# Editing a minibinder against a LIM zinc-binding protein

The target is a LIM zinc-binding domain-containing protein from Nitrospirota, possibly just one domain of it.

Target sequence: MKSCYFCQETEELEDWVHPETGLRLFFCGDCFRTIVGVCAECGNILSRLDPIGVNEEGKRICYKCSAAHDMAEDDI

Starting binder sequence: QKKKKKKLSKKAAEKIEYLQEIFETMLRQLRREFLRRLRQSKGEDEEEEERRYREIIWAAFYIFRRLVRAILRAA

A model of the two together, with the target as the first chain:
């Protein structure tokens, strides 16, 4: 039942342990090499193959969190 | 200092959620295609292929954010 978290490949997987939660995930070699960190706000895994935003504190966030900031804009 | 809460209408929130789903599906498709090409080329021209891929991804993300902002303006 092990598969790559990003591409669902099932062969030659690397173990990865989330630095904050300890959750063990598996990645194929190609995807494993693209990991650059975790989202500062939701903990989602950041890959250099995905858009990566930056929050007001200058920390990297995933694209979902980045878009959520647009939705929370104060109009008045 | 009081912070005004902006309540997003249910209709606008549903449109944005739908756009996010479409964008996520597109990202998965683009990543899969990139990895397929990289594996078939055995890593030949990997740097250029990744650069082209990233340009496409960032352009798509820019468009996605503009669409979200357009929905928010119309709300």
């Amino acid at each position: 039942m092990k598969s790559c978290y990003f591409c669902q490949e099932t062969e030659e997987l690397e173990d990865w342990v989330h630095p904050e939660t300890g959750l063990r995930l598996f990645f194929c070699g190609d995807c494993f090499r693209t990991i650059v960190g975790v989202c500062a706000e939701c903990g989602n895994i950041l890959s250099r193959l995905d858009p990566i935003g930056v929050n007001e504190e200058g920390k990297r966030i995933c694209y979902k969190c980045s878009a959520a900031h647009d939705m929370a804009e104060d109009d008045i | 200092q009081k912070k005004k809460k902006k309540k997003l209408s249910k209709k606008a929130a549903e449109k944005i959620e739908y756009l996010q789903e479409i964008f996520e599906t597109m990202l998965r498709q683009l990543r899969r295609e990139f990895l397929r090409r990289l594996r078939q080329s055995k890593g030949e021209d990997e740097e250029e292929e990744e650069r082209r891929y990233r340009e496409i991804i960032w352009a798509a993300f820019y468009i996605f954010r503009r669409l979200v902002r357009a929905i928010l303006r119309a709300a």

All structures and binding changes here come from computer predictions, not measurements.

Round 1. The binder takes leucine in place of Arg32 and tyrosine in place of Phe34, both in its first helix, and predicted binding improves. Arg32 has no steady partner, whereas leucine packs against the target's Cys7, and Tyr34 inherits the old ring's contact with the target's Leu49. The added nonpolar contact may explain the gain, though neither edit is tested alone. This design becomes the parent for further edits.

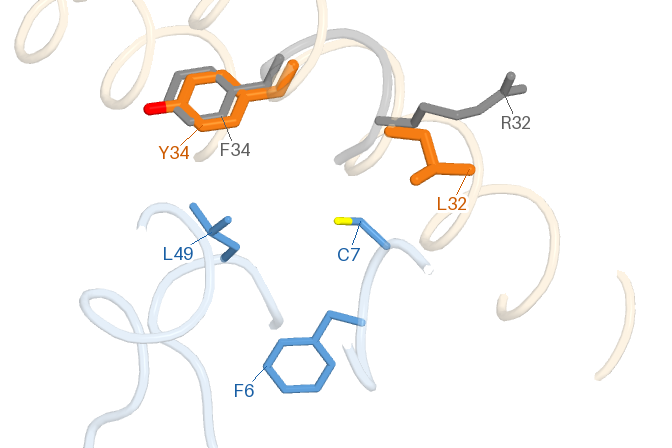
Leucine in place of Arg32 and tyrosine in place of Phe34 (old side chains gray, new ones orange), with target Phe6, Cys7 and Leu49 in blue. Here and below, any dashes link polar atoms that lie close in one sampled model; a bond that most other predictions lack is treated as absent in the text.

Round 2. When arginine in place of Lys4 and phenylalanine in place of Leu32 enter the parent, predicted binding declines sharply. Position 4, in the N-terminal loop, has no lasting contact either way. Phe32 loses the target's Cys7, suggesting that this spot suits leucine better than a rigid ring. Both edits are dropped.

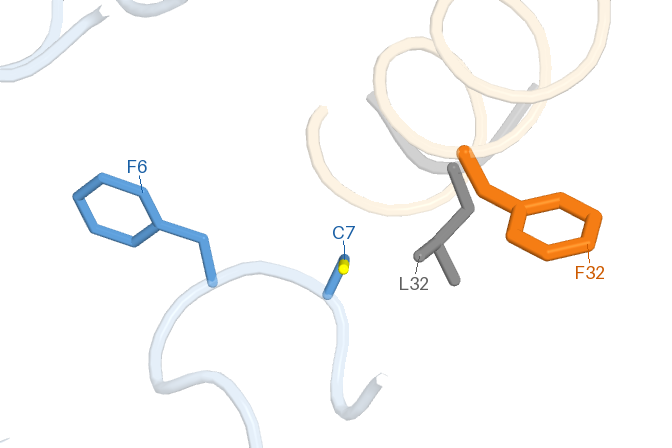
Phenylalanine in place of Leu32, with target Phe6 and Cys7.

Round 3. The predicted effect of proline in place of Lys2, phenylalanine in place of Lys3 and valine in place of Ile57 is positive. Neither loop position engages the target steadily, before or after, and Val57, in the second helix, meets the target's Asp50 and Pro51 as isoleucine does. The contacts leave the gain unexplained. All three edits are carried forward.

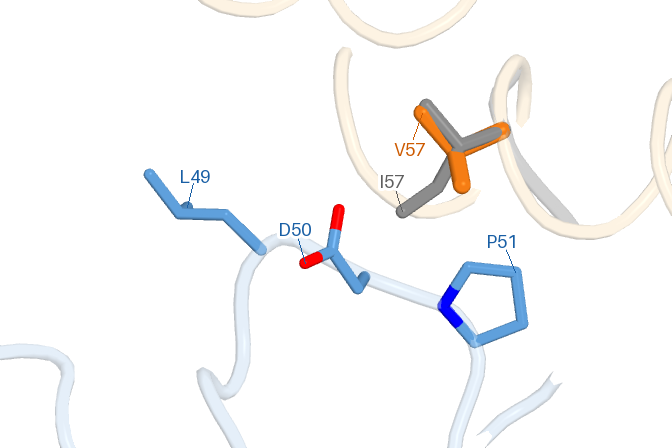
Valine in place of Ile57, with target Leu49, Asp50 and Pro51.

Round 4. With valine in place of Arg39, the binder is predicted to be far worse than the parent. Arg39 reaches from the first helix to form a salt bridge with the target's Asp30. Valine is short and uncharged, and the variant cannot be placed on the target with confidence. The bridge probably helps anchor the binder, and arginine stays.

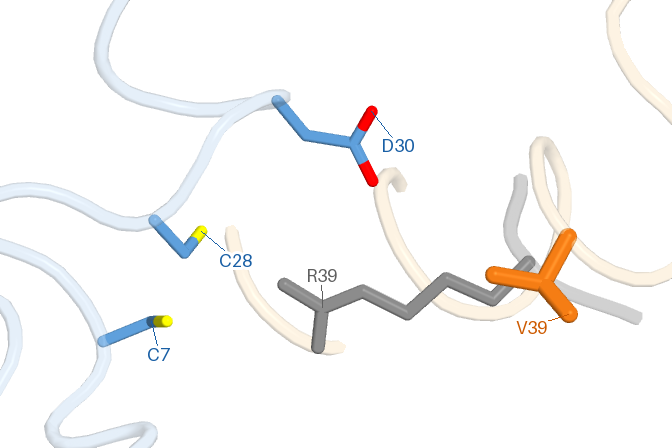
Valine in place of Arg39, with target Cys7, Cys28 and Asp30.

Round 5. Phenylalanine in place of Gln20, histidine in place of Tyr53, serine in place of Phe64 and lysine in place of Arg65 together improve predicted binding. Phe20 brings an idle first-helix position against the target's Tyr63 and Ala67, while Ser64, on the second helix, gives up contact with that same alanine. His53 preserves the packing and backbone hydrogen bond at the target's Leu49, and Lys65 keeps the salt bridge to its Asp70. The new aromatic contact may contribute, but the credit is shared. This is the new parent.

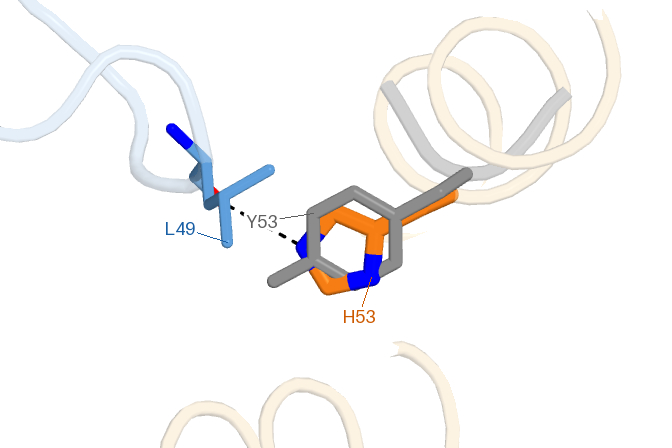
Histidine in place of Tyr53, with target Leu49.

Round 6. When glutamate in place of Gln1, phenylalanine in place of Lys5 and lysine in place of Arg39 are introduced, predicted binding declines. Position 1 stays free, and Phe5 gains the target's Met71. Lys39, however, only grazes the target's Glu9 and Asp30, and the salt bridge is gone. Positive charge alone may not replace arginine's reach and broad hydrogen-bonding tip. The parent stands.

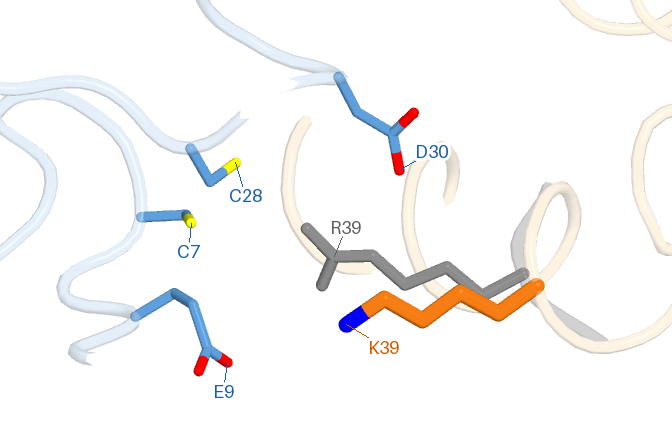
Lysine in place of Arg39, with target Cys7, Glu9, Cys28 and Asp30.

Round 7. The predicted effect of alanine in place of Phe20, serine in place of Leu27, alanine in place of Val57 and valine in place of Lys65 is strongly negative. Ala20 makes a backbone hydrogen bond to the target's Tyr63 and touches its Lys64, but the ring's packing is gone. Ser27, in the first helix, trades packing on the target's Pro51 and Tyr63 for a hydrogen bond to its Asp50. Position 57 is marginal either way, Val65 loses the bridge to the target's Asp70, and the binder shifts. New hydrogen bonds apparently cannot repay these losses, and nothing is kept.

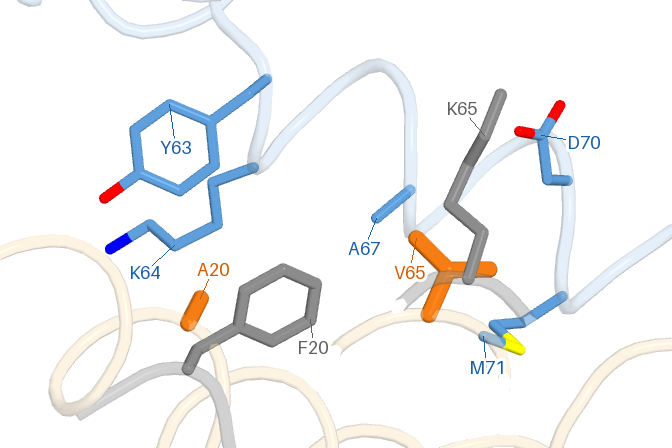
Alanine in place of Phe20 and valine in place of Lys65, with target Tyr63, Lys64, Ala67, Asp70 and Met71.

Round 8. Tyrosine in place of Leu35 is predicted to be about equivalent to the parent. This first-helix leucine rests on the target's Cys7 and Cys31. Tyrosine instead lies against the target's Asp30, Cys31 and Leu49 and hydrogen-bonds to the Cys31 backbone. There seems to be room for a ring but no net benefit, so leucine stays.

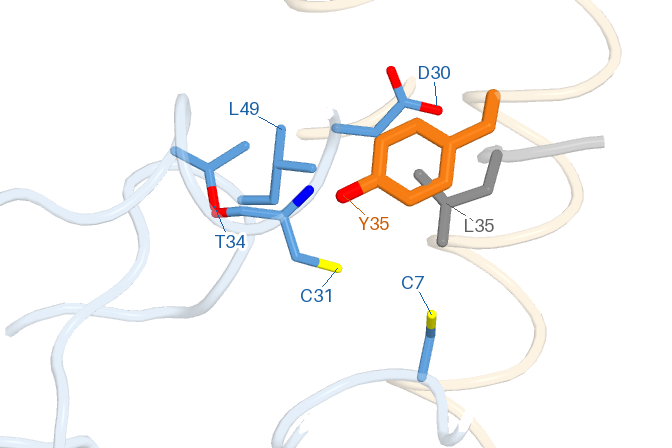
Tyrosine in place of Leu35, with target Cys7, Asp30, Cys31 and Leu49.

Round 9. With lysine in place of Arg31 and glutamate in place of Leu72, predicted binding regresses. Lys31, in the first helix, retains the packing on the target's Phe6 and Leu49 and the salt bridge to its Asp50. Glu72, late in the second helix, still meets the target's Met71 and adds a hydrogen bond to the backbone of its Ala72. Placing a charge against methionine may be costly, but the contacts identify no clear cause. Neither edit is kept.

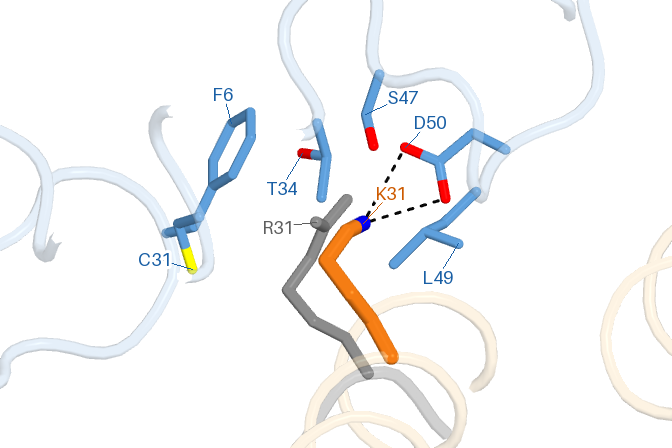
Lysine in place of Arg31, with target Phe6, Ser47, Leu49 and Asp50.

Round 10. When phenylalanine in place of Lys6 is introduced, predicted binding improves. The lysine has no steady contact, while the ring settles on the target's Met71 and Ala72. The binder's Pro2 and Phe3 now touch the same target helix, although its Ile16 leaves Met71. A nonpolar ring suits this surface and seems to draw the loop into the interface. The edit joins the parent.

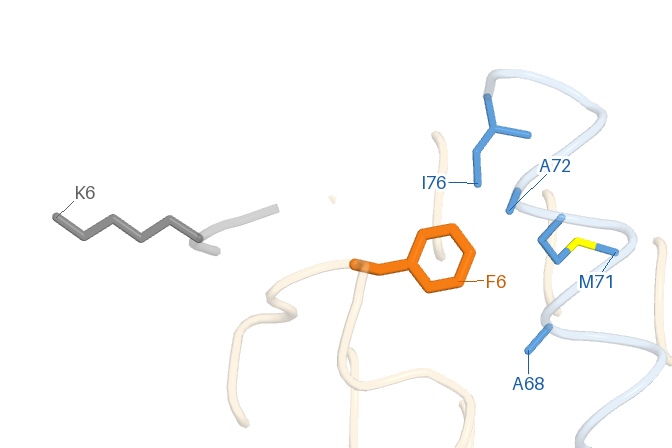
Phenylalanine in place of Lys6, with the old binder laid onto the new pose beside target Ala68, Met71, Ala72 and Ile76.

Round 11. The predicted effect of isoleucine in place of Met26 is neutral. Neither side chain holds a contact with the target, so exchanging nonpolar residues at this first-helix position plausibly matters little. Methionine stays.

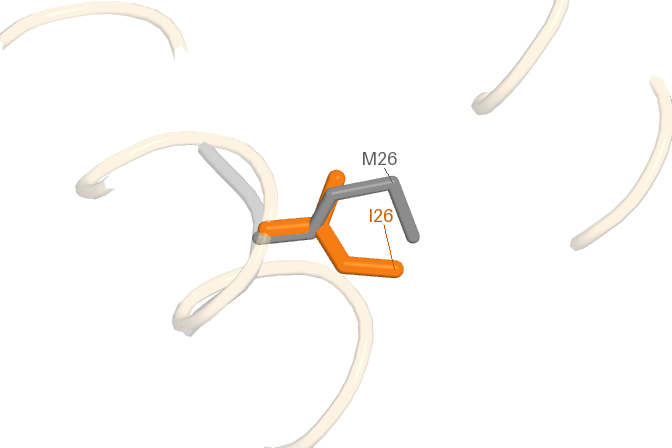
Isoleucine in place of Met26, with no target residue near enough to draw.

Round 12. Alanine in place of Lys4, glutamate in place of Arg52 and asparagine in place of Trp58 are predicted to match the parent. Positions 4 and 52 have no steady partners. Asn58, in the second helix, loses tryptophan's packing on the target's Pro51, perhaps cheaply because other binder residues also cover that proline. The parent is unchanged.

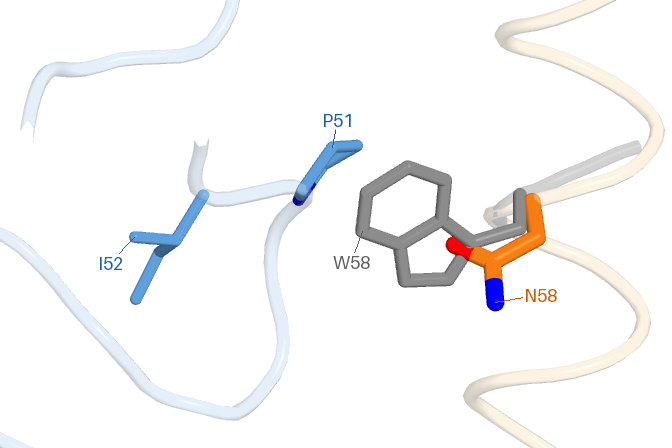
Asparagine in place of Trp58, with target Pro51 and Ile52.

Round 13. Asparagine in place of Ser41, leucine in place of Arg54 and asparagine in place of Trp58 bring no real change in predicted binding. Position 41 stays off the interface. Arg54 only brushes the target's Arg48, whereas leucine packs on its Leu49, and Asn58 hardly reaches its Pro51. Gains and losses may cancel or simply be small. None is carried forward.

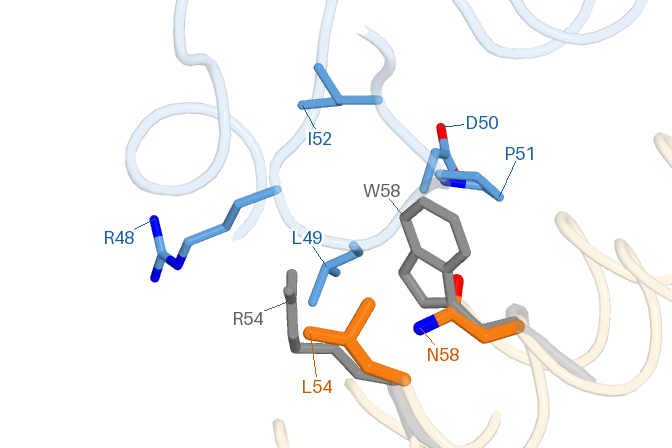
Leucine in place of Arg54 and asparagine in place of Trp58, with target Arg48, Leu49, Pro51 and Ile52.

Round 14. When methionine in place of Val68 and isoleucine in place of Leu72 are introduced, predicted binding holds steady. Met68 loosens valine's contact with the target's Met71, and Ile72 keeps that methionine but loses the target's Ile76. This end of the second helix seems tolerant of nonpolar swaps. The parent stands.

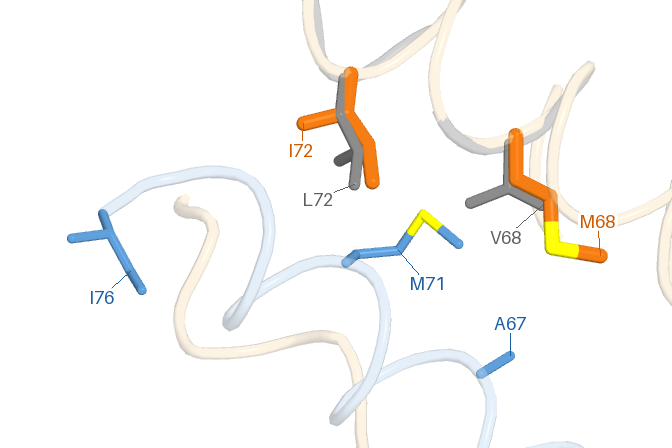
Methionine in place of Val68 and isoleucine in place of Leu72, with target Ala67, Met71 and Ile76.

Round 15. The predicted effect of alanine in place of Leu27, lysine in place of Arg39 and alanine in place of Val57 is strongly negative. Ala27 no longer packs on the target's Pro51 and Tyr63, Ala57 only skims its Leu49 and Pro51, and Lys39 again fails to bridge to its Asp30. Thinner packing probably compounds the lost charge pair. All three edits are dropped.

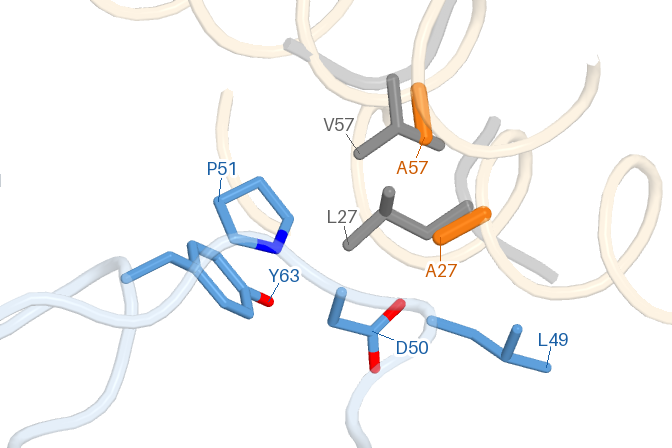
Alanine in place of both Leu27 and Val57, with target Leu49, Asp50, Pro51 and Tyr63.

Round 16. With methionine in place of Lys5, glycine in place of Phe20, glutamine in place of Glu24 and serine in place of Arg39, the binder is predicted to be far worse than the parent. Met5 leaves the target's Ala68, Gly20 its Tyr63 and Lys64, and Ser39 its Asp30. Glu24 hydrogen-bonds to that tyrosine and forms a salt bridge with that lysine, but neutral glutamine scarcely meets either. The binder shifts, and with so much lost, no single edit can be blamed. None is kept.

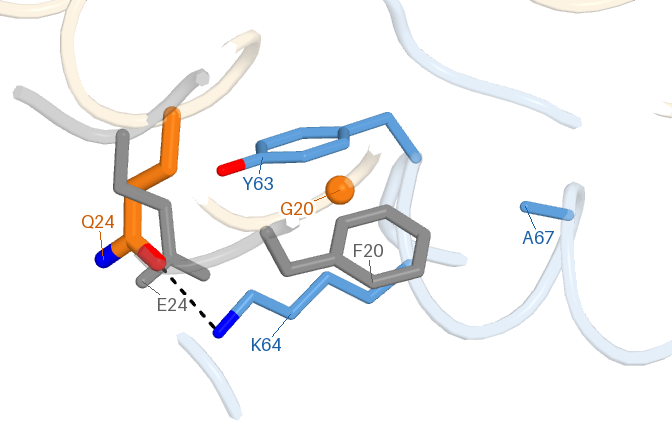
Glycine in place of Phe20 and glutamine in place of Glu24, with target Tyr63, Lys64 and Ala67.

Round 17. Glutamate in place of Arg52 and asparagine in place of Trp58 leave predicted binding essentially unchanged. Position 52 remains unpaired, and Asn58 again lets go of the target's Pro51. This repeats round 12 without the loop edit and supports the view that tryptophan is dispensable. The parent stands.

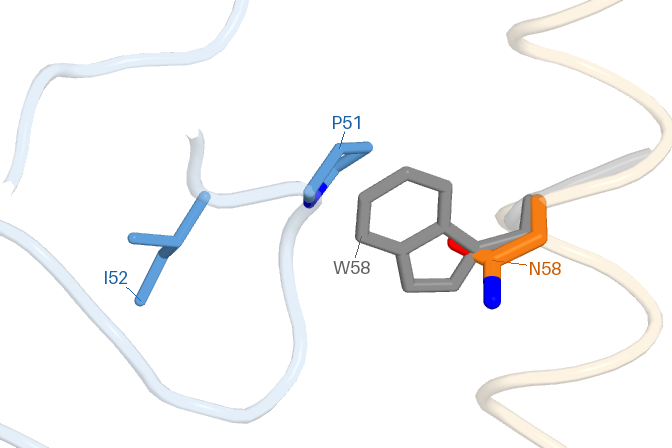
Asparagine in place of Trp58, with target Pro51 and Ile52.

Round 18. When tyrosine in place of Lys5, tryptophan in place of Glu24, valine in place of Tyr34 and methionine in place of Leu35 are introduced, predicted binding declines sharply. Tyr5 loses the target's Ala68, and Trp24 exchanges the polar links to its Tyr63 and Lys64 for packing on its Tyr5 and Phe6. Val34 barely reaches the target's Leu49, while Met35 keeps its Cys31 but trades Cys7 for Asp30. The lost polar links and aromatic packing are plausible causes. These edits are dropped.

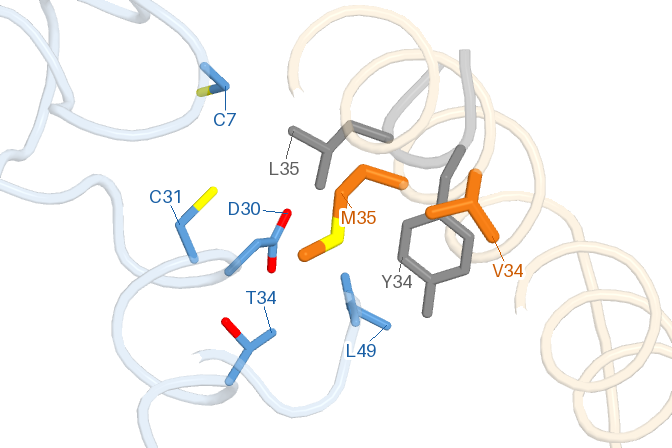
Valine in place of Tyr34 and methionine in place of Leu35, with target Cys7, Asp30, Cys31 and Leu49.

The best design comes from round 10 and carries the edits of rounds 1, 3, 5 and 10. It has a confidently modelled interface and is predicted to bind far better than the starting binder.

Final binder sequence: QPFKKFKLSKKAAEKIEYLFEIFETMLRQLRLEYLRRLRQSKGEDEEEEERRHREIVWAAFYISKRLVRAILRAA

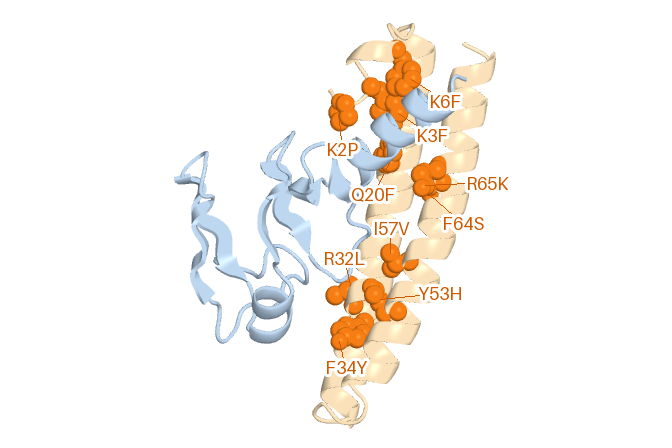
The final complex, with the target pale blue, the binder pale orange and side chains that differ from the start as orange spheres.

The predictions favor nonpolar cover along the target, framed by charge pairs. Single edits give the clearest lessons: arginine at binder position 39 for the target's Asp30, and phenylalanine at binder position 6 for its Met71 and Ala72. Combined edits suggest keeping the binder's Phe20, Leu27 and Val57 over the target's Pro51 and Tyr63 region, Leu32 against its Cys7, and an aromatic residue at binder position 34 against its Leu49. They also favor the binder's Glu24 for the target's Tyr63 and Lys64, and retain Arg31 and Lys65 for its Asp50 and Asp70.

Binder positions 26, 35, 52, 58 and 68 tolerate the substitutions that leave predicted binding level. The predictions argue against replacing Arg39, even with lysine, and more tentatively against shrinking positions 20, 27 and 57 to alanine or near it, removing the acid at 24, or putting a ring at 32 or a charge at 72.